The target was the molybdopterin synthase sulfur carrier subunit from Actinomycetes.

Target sequence: MAASVTVRYFAGARAAAGVETETRDAGTLDELVGQIVETHGERLEKVLTACSFLVDGTQTRDRSLALAPGAVVDVLPPFAGG

Starting nanobody, numbered sequentially: EVQLQASGGGLVQAGGSLRLSCAASGSIYSIKAMAWYRQSPGKERELVAKSFGGTTDYADSVKGRFTISNDAAKNTVDLQMNSLKPEDTAVYYCNALLLIRTSSGPDYENVWGQGTQVTVSS

Structure prediction before any mutation:
């Protein structure tokens, strides 16, 4: 089930996406990642391989994580090997 | 502009303790992540301790002896080093992911401090 979520881009991901923030309808982090790669292209795809994702302030590596309506997903630069 | 300034290094006897501090300055909202690295002559820089996303990780060689923390009142990234050994001798570098004010709104910046020498004598 899709949810309206906010994506906030920082540092290299902001440069690759060309925007600071946007909204998407996605039910999981994996679905969200697929949508933003499709929209913003290969440069963002490459940057995302090294990024950290925070969902409502909590880091996750589980891309099957369900996203609640109104969730905020932060795309942060890599830090100290991930 | 933002800066990290490391301090607290010096000469200490084996078995002793030192506390390294790295002060963040400039238009900073918060310290998001913090790490300490060290580099001995002829070796690559190695990660000693990291705190990010609610987790803290240490190199195996320092576990139980070193503790990374931040002091919100002083805006510092600290490394408490206990039970020091001669093999801990190195230049120590702090590294932080800072949320800073920019003309385009808040953004993250990865910032390095200058090194501080730690020498542990036997």
């Amino acid at each position: 089930m899709a949810a309206s979520v906010t994506v906030r881009y920082f540092a290299g991901a902001r440069a690759a996406a060309g925007v600071e923030t946007e909204t998407r309808d996605a039910g999981t982090l994996d679905e969200l990642v697929g949508q933003i790669v499709e929209t913003h292209g290969e440069r963002l795809e490459k940057v995302l391989t090294a990024c950290s994702f925070l969902v409502d302030g909590t880091q996750t590596r589980d891309r099957s994580l369900a996203l609640a309506p109104g969730a905020v997903v932060d795309v942060l630069p890599p830090f100290a090997g991930g | 502009e933002v800066q990290l300034q490391a301090s607290g290094g010096g000469l200490v006897q084996a078995g002793g303790s030192l506390r390294l501090s790295c002060a963040a300055s400039g238009s900073i909202y918060s310290i998001k992540a913090m790490a300490w690295y060290r580099q001995s002559p002829g070796k690559e820089r190695e990660l000693v301790a990291k705190s990010f996303g609610g987790t803290t990780d240490y190199a195996d060689s320092v576990k139980g002896r070193f503790t990374i923390s931040n002091d919100a009142a002083k805006n510092t990234v600290d490394l408490q080093m206990n039970s020091l050994k001669p093999e801990d001798t190195a230049v120590y570098y702090c590294n932080a992911l800072l949320l800073i004010r920019t003309s385009s709104g808040p953004d993250y910046e990865n910032v390095w401090g200058q090194g501080t020498q730690v020498t542990v004598s036997s």

All structures and outcomes described here are model predictions, and none was tested by experiment.

The first design changed nanobody leucine 98 to valine, at a CDR3 position with no persistent target contact. The mutation was predicted to boost binding. Val98 made no steady contact either, but nanobody Ser104 gained a hydrogen bond to target Arg14, while Lys32 left target Leu76. The effect was probably indirect, perhaps through a repositioned CDR3. This design became the parent, the basis for further mutations and comparisons.

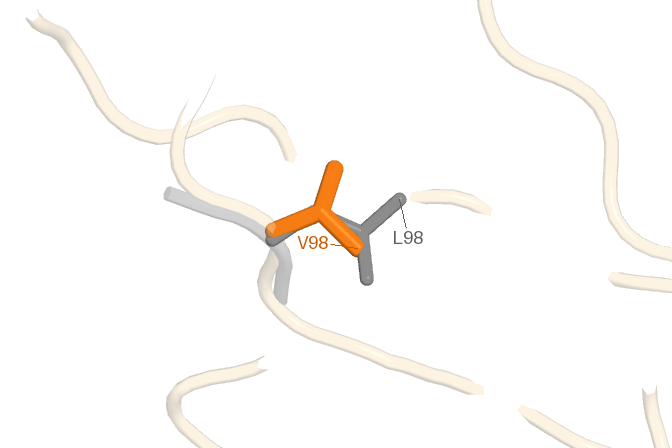
Leucine 98 to valine, with the old side chain gray, the new one orange and no target residue (blue in other close-ups) near enough to draw. The close-ups each come from a single predicted structure, whose polar contacts are dashed; the text goes by what most predictions agree on, which may be fewer bonds.

Next, CDR3 leucine 97 was changed to aspartate and tyrosine 108 to tryptophan. Leu97 had rested against target Pro77 and Phe79, and Tyr108 against target Phe10, Leu76 and Pro77. The pair was predicted to diminish binding greatly, and no reliable complex emerged. A charge on this nonpolar surface may have been costly, although the larger ring could also have contributed.

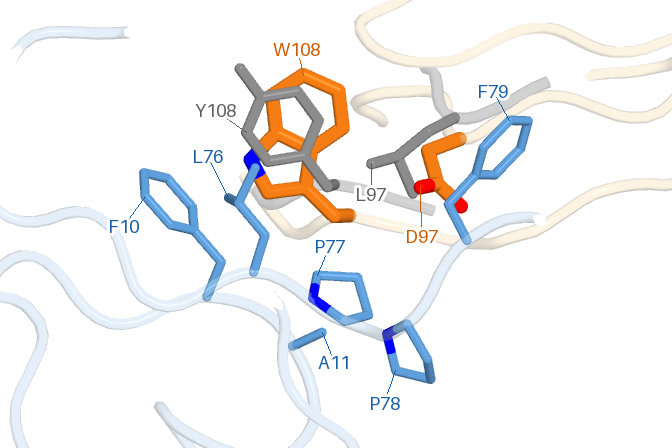
Leucine 97 to aspartate and tyrosine 108 to tryptophan, overlaid on the parent's pose near target Phe10, Leu76, Pro77 and Phe79.

CDR3 aspartate 107 was then mutated to tryptophan. The aspartate had lain against target Phe10 and Arg14, forming a salt bridge with Arg14 and a hydrogen bond to the Ala11 backbone. Predicted binding was sharply diminished. The nanobody could not be placed with confidence, probably because a bulky, neutral ring cannot replace the carboxylate in these polar interactions.

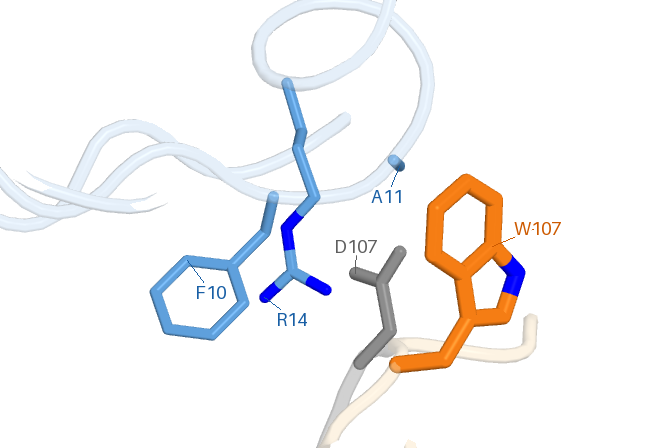
Aspartate 107 to tryptophan, beside target Phe10, Ala11 and Arg14.

Another design combined phenylalanine 52 to leucine and glycine 53 to arginine in CDR2 with proline 106 to leucine in CDR3. Phe52 had contacted target Ser52, Gln59 and Leu76, Gly53 had grazed target residues 57 to 59, and the Pro106 backbone had hydrogen-bonded to target Arg14. Together these mutations were predicted to diminish binding severely. The binding mode became uncertain, and no contacts could single out a cause.

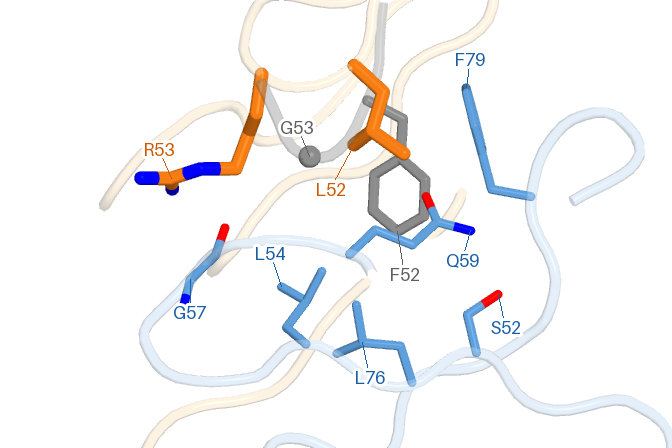
Phenylalanine 52 to leucine and glycine 53 to arginine, with target Ser52, Leu54, Gln59 and Leu76.

Threonine 102 to glutamate was paired with glycine 105 to tryptophan, both at CDR3 positions that only brushed target Arg14. This design was predicted to diminish binding substantially. Trp105 lay against target Arg14 and Glu20, and Glu102 remained marginal, but nanobody Ser104 and Pro106 lost their hydrogen bonds to Arg14. The added packing apparently did not compensate for that loss.

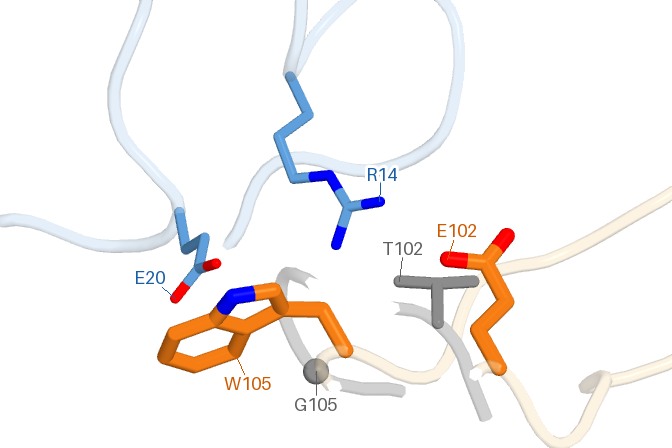
Threonine 102 to glutamate and glycine 105 to tryptophan, near target Arg14 and Glu20.

The following design changed leucine 97 to phenylalanine, serine 104 to aspartate and glycine 105 to serine. Leu97 had contacted target Pro77 and Phe79, Ser104 had hydrogen-bonded to target Arg14 through backbone and side chain, and Gly105 had skimmed that arginine. The model predicted greatly diminished binding and gave no dependable placement. Crowding near Phe79 or a distorted loop around Arg14 could have been responsible.

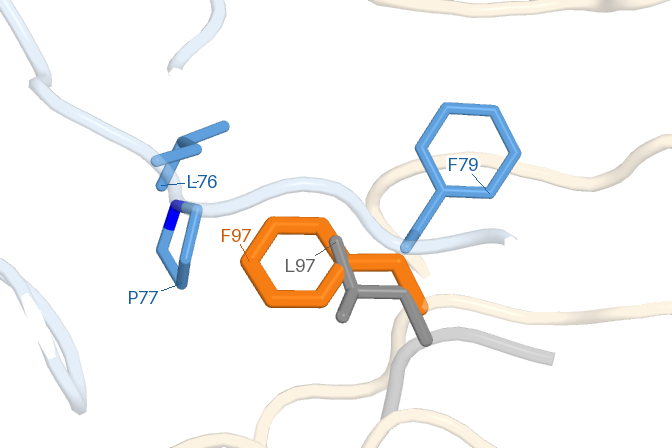
Leucine 97 to phenylalanine, beside target Leu76, Pro77 and Phe79.

Alanine 35 to valine, in CDR1, was combined with aspartate 107 to histidine. Ala35 had sat against target Phe79, and Asp107 had engaged target Phe10, Ala11 and Arg14. These mutations were predicted to diminish binding markedly, leaving the complex poorly defined. Histidine removed the negative charge facing Arg14, and valine may also have crowded Phe79.

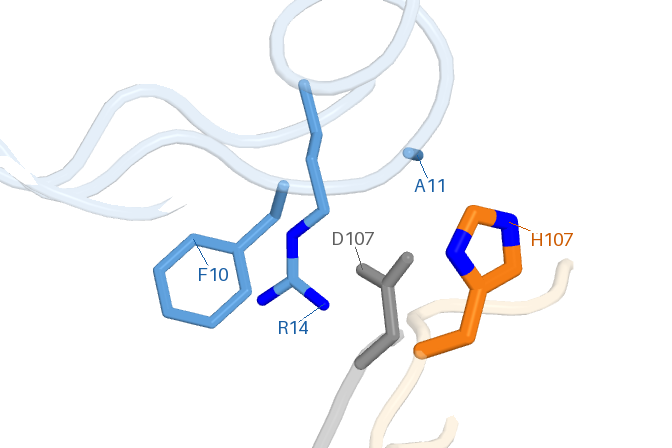
Aspartate 107 to histidine, overlaid on the parent's pose with target Phe10, Ala11 and Arg14.

CDR1 alanine 33 was changed to glycine, and CDR2 aspartate 57 to glutamate. Ala33 had contacted target Phe79, whereas Asp57 had no lasting partner. A boost in binding was predicted. Gly33 only grazed Phe79 and Glu57 only grazed target Arg61, but nanobody Lys50 gained a hydrogen bond to the Phe79 backbone. Removing the methyl group may have let the target's tail settle differently, although neither mutation was tried alone. Both were carried into the new parent.

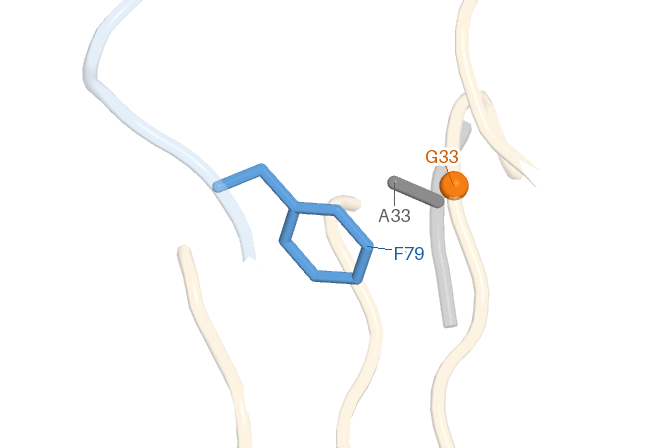
Alanine 33 to glycine, next to target Phe79.

Proline 106 to leucine was then examined alone, at a position whose backbone hydrogen-bonded to target Arg14. Predicted binding was essentially unchanged. Leu106 kept the bond, suggesting that the main chain mattered more than the side chain here and that the earlier triple mutant had suffered from its CDR2 changes. The parent was retained.

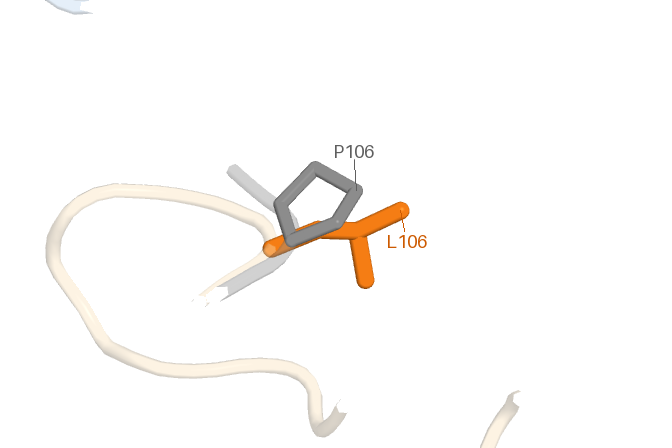
Proline 106 to leucine, with no target residue close enough to draw.

A further design introduced glycine 33 to tryptophan, glycine 53 to tryptophan and, in CDR3, asparagine 110 to valine. Gly33 had lightly touched target Phe79, Gly53 had shared a main-chain hydrogen bond with target Gln59, and Asn110 had brushed target Pro78 and Phe79. The combination was predicted to diminish binding drastically. No credible arrangement was found, possibly because a large ring at position 33 took space needed by Phe79.

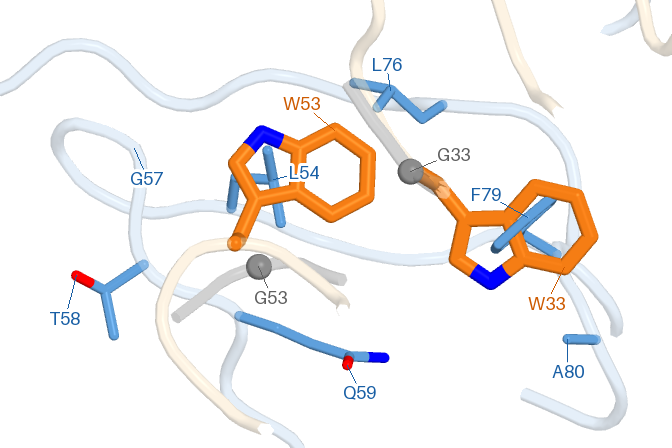
Glycine 33 to tryptophan and glycine 53 to tryptophan, overlaid on the parent's pose near target Leu54, Gln59 and Phe79.

Glycine 53 to threonine was tried with alanine 96 to arginine and aspartate 107 to leucine. Gly53 had bonded to the target Gln59 backbone, Ala96 in CDR3 had skimmed target Phe79, and Asp107 had held target Ala11 and Arg14. Binding was predicted to be heavily diminished, and the nanobody's position was unresolved. Loss of the salt bridge was a plausible cause, though the other mutations may have contributed.

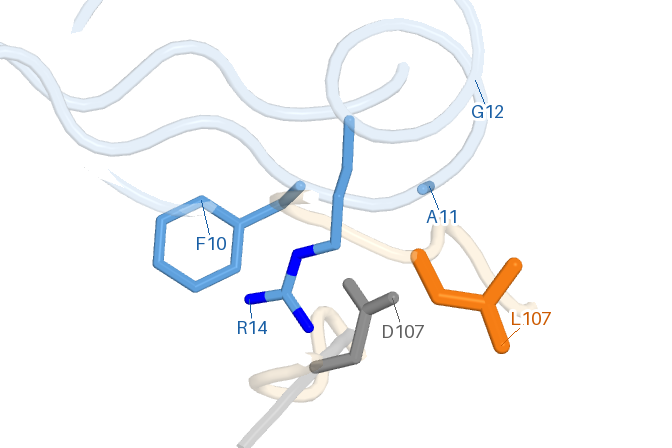
Aspartate 107 to leucine, overlaid on the parent's pose with target Phe10, Ala11, Gly12 and Arg14.

Aspartate 107 to serine was paired with tyrosine 108 to glycine. Between them, the original residues had contacted target Phe10, Ala11, Arg14, Leu76 and Pro77. The pair was predicted to diminish binding greatly. Ser107 made no stable contact, Gly108 only grazed target Ala11, and nanobody Asn95 left target Phe79. Nanobody Phe52 and Leu99 reached target Leu54 and Phe10, respectively, but Lys32 approached the like-charged target Arg8. The interface seemed to have shifted without replacing the salt bridge or aromatic packing.

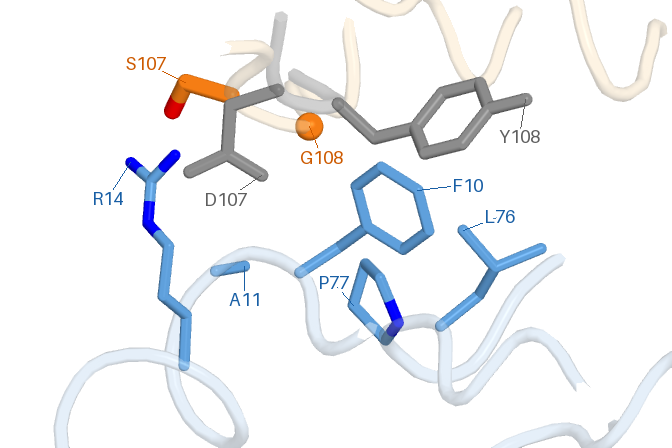
Aspartate 107 to serine and tyrosine 108 to glycine, with target Phe10, Ala11, Arg14, Leu76 and Pro77.

Methionine 34 to arginine, in CDR1, accompanied phenylalanine 52 to tryptophan and glycine 53 to leucine. Met34 had brushed target Phe79, Phe52 had contacted target Ser52, Gln59, Leu76 and Phe79, and Gly53 had bonded to the target Gln59 backbone. This set was predicted to boost binding. Arg34 stayed peripheral, Trp52 lay against Phe79, and Leu53 rested on target Leu54 and Gln59. Nanobody Lys50 was also no longer close to the like-charged target Arg61. New nonpolar packing and reduced repulsion may both have helped, but individual contributions were not separated. This design became the parent.

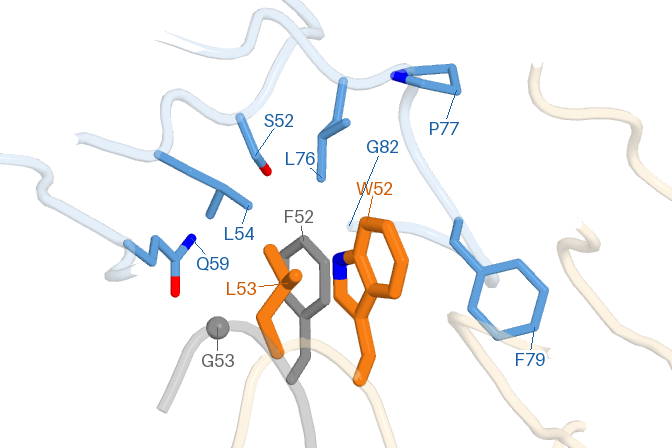
Phenylalanine 52 to tryptophan and glycine 53 to leucine, among target Ser52, Leu54, Gln59, Leu76 and Phe79.

Threonine 102 to glutamate was next made alone, where the threonine had lightly touched target Arg14. A steep fall in binding was predicted, with no well-defined complex. The contacts did not explain this, since an acid near an arginine might have seemed favorable. The glutamate could therefore have contributed to the earlier loss alongside Trp105.

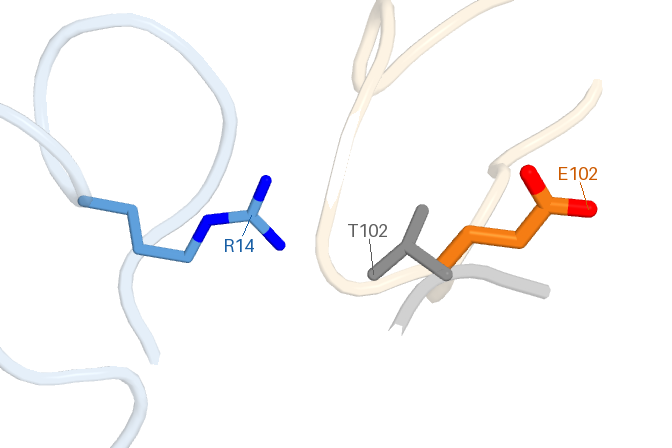
Threonine 102 to glutamate, near target Arg14.

Glycine 33, which had grazed target Phe79, was mutated to phenylalanine. This was predicted to diminish binding severely. The model found no convincing fit, as in the design containing Trp33, suggesting that the target's tail left little room at this position.

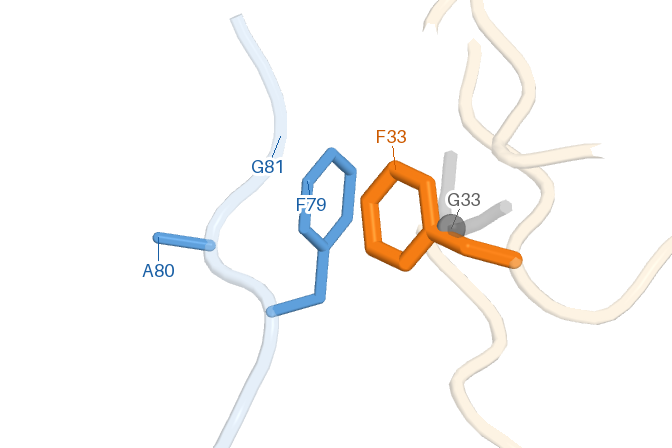
Glycine 33 to phenylalanine, beside target Phe79, Ala80 and Gly81.

Alanine 96 to proline was combined with leucine 97 to proline. Ala96 had skimmed target Phe79, and Leu97 had contacted target Pro77 and Phe79. Predicted binding was greatly diminished, and no trustworthy complex was obtained. Consecutive prolines, which are rigid and lack amide hydrogens, probably distorted the strand entering CDR3 while removing the leucine's packing.

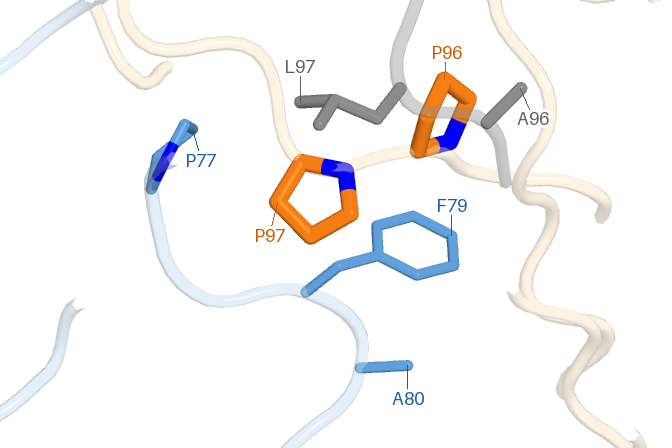
Alanine 96 to proline and leucine 97 to proline, overlaid on the parent's pose near target Pro77, Phe79 and Ala80.

The best design overall carried Gly33, Arg34, Trp52, Leu53, Glu57 and Val98. Its interface was modelled with confidence, and it was predicted to bind far better than the starting nanobody.

Final sequence: EVQLQASGGGLVQAGGSLRLSCAASGSIYSIKGRAWYRQSPGKERELVAKSWLGTTEYADSVKGRFTISNDAAKNTVDLQMNSLKPEDTAVYYCNALVLIRTSSGPDYENVWGQGTQVTVSS

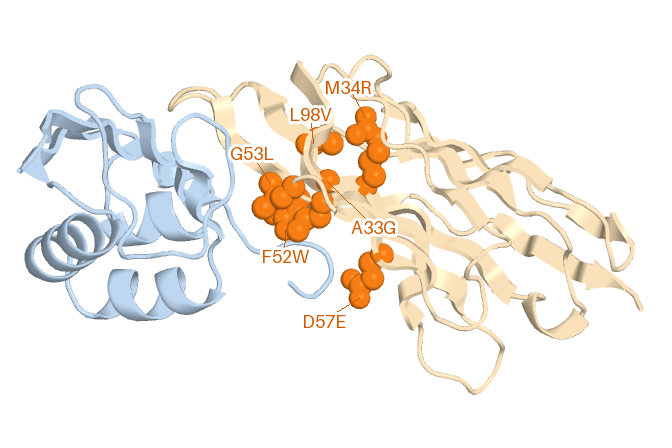
The final complex, with the target pale blue, the nanobody pale orange and side chains that differ from the start as orange spheres.

Overall, the predictions favored a binder that enclosed the target's C-terminal tail while holding its Arg14. Target Phe79 was surrounded by small Ala35, aromatic Trp52, Asn95 and aliphatic Leu97 of the nanobody, with glycine leaving room at position 33 and Lys50 hydrogen-bonding to the target Ala80 backbone. Nonpolar nanobody side chains covered the adjoining surface, with Leu53 on target Leu54 and Gln59, and Tyr108 on target Phe10 and Leu76. At target Arg14, the predictions favored a short acidic side chain, nanobody Asp107, which also bonded to the target Ala11 backbone. Hydrogen bonds from Ser104 and the backbone of residue 106, where either proline or leucine served, completed this site. The clearest things to avoid in the binder were replacing Asp107, placing a large ring at position 33 and introducing glutamate at position 102. Replacing Leu97, Tyr108 or Gly105 also appeared unfavorable, although those mutations were only examined in combinations.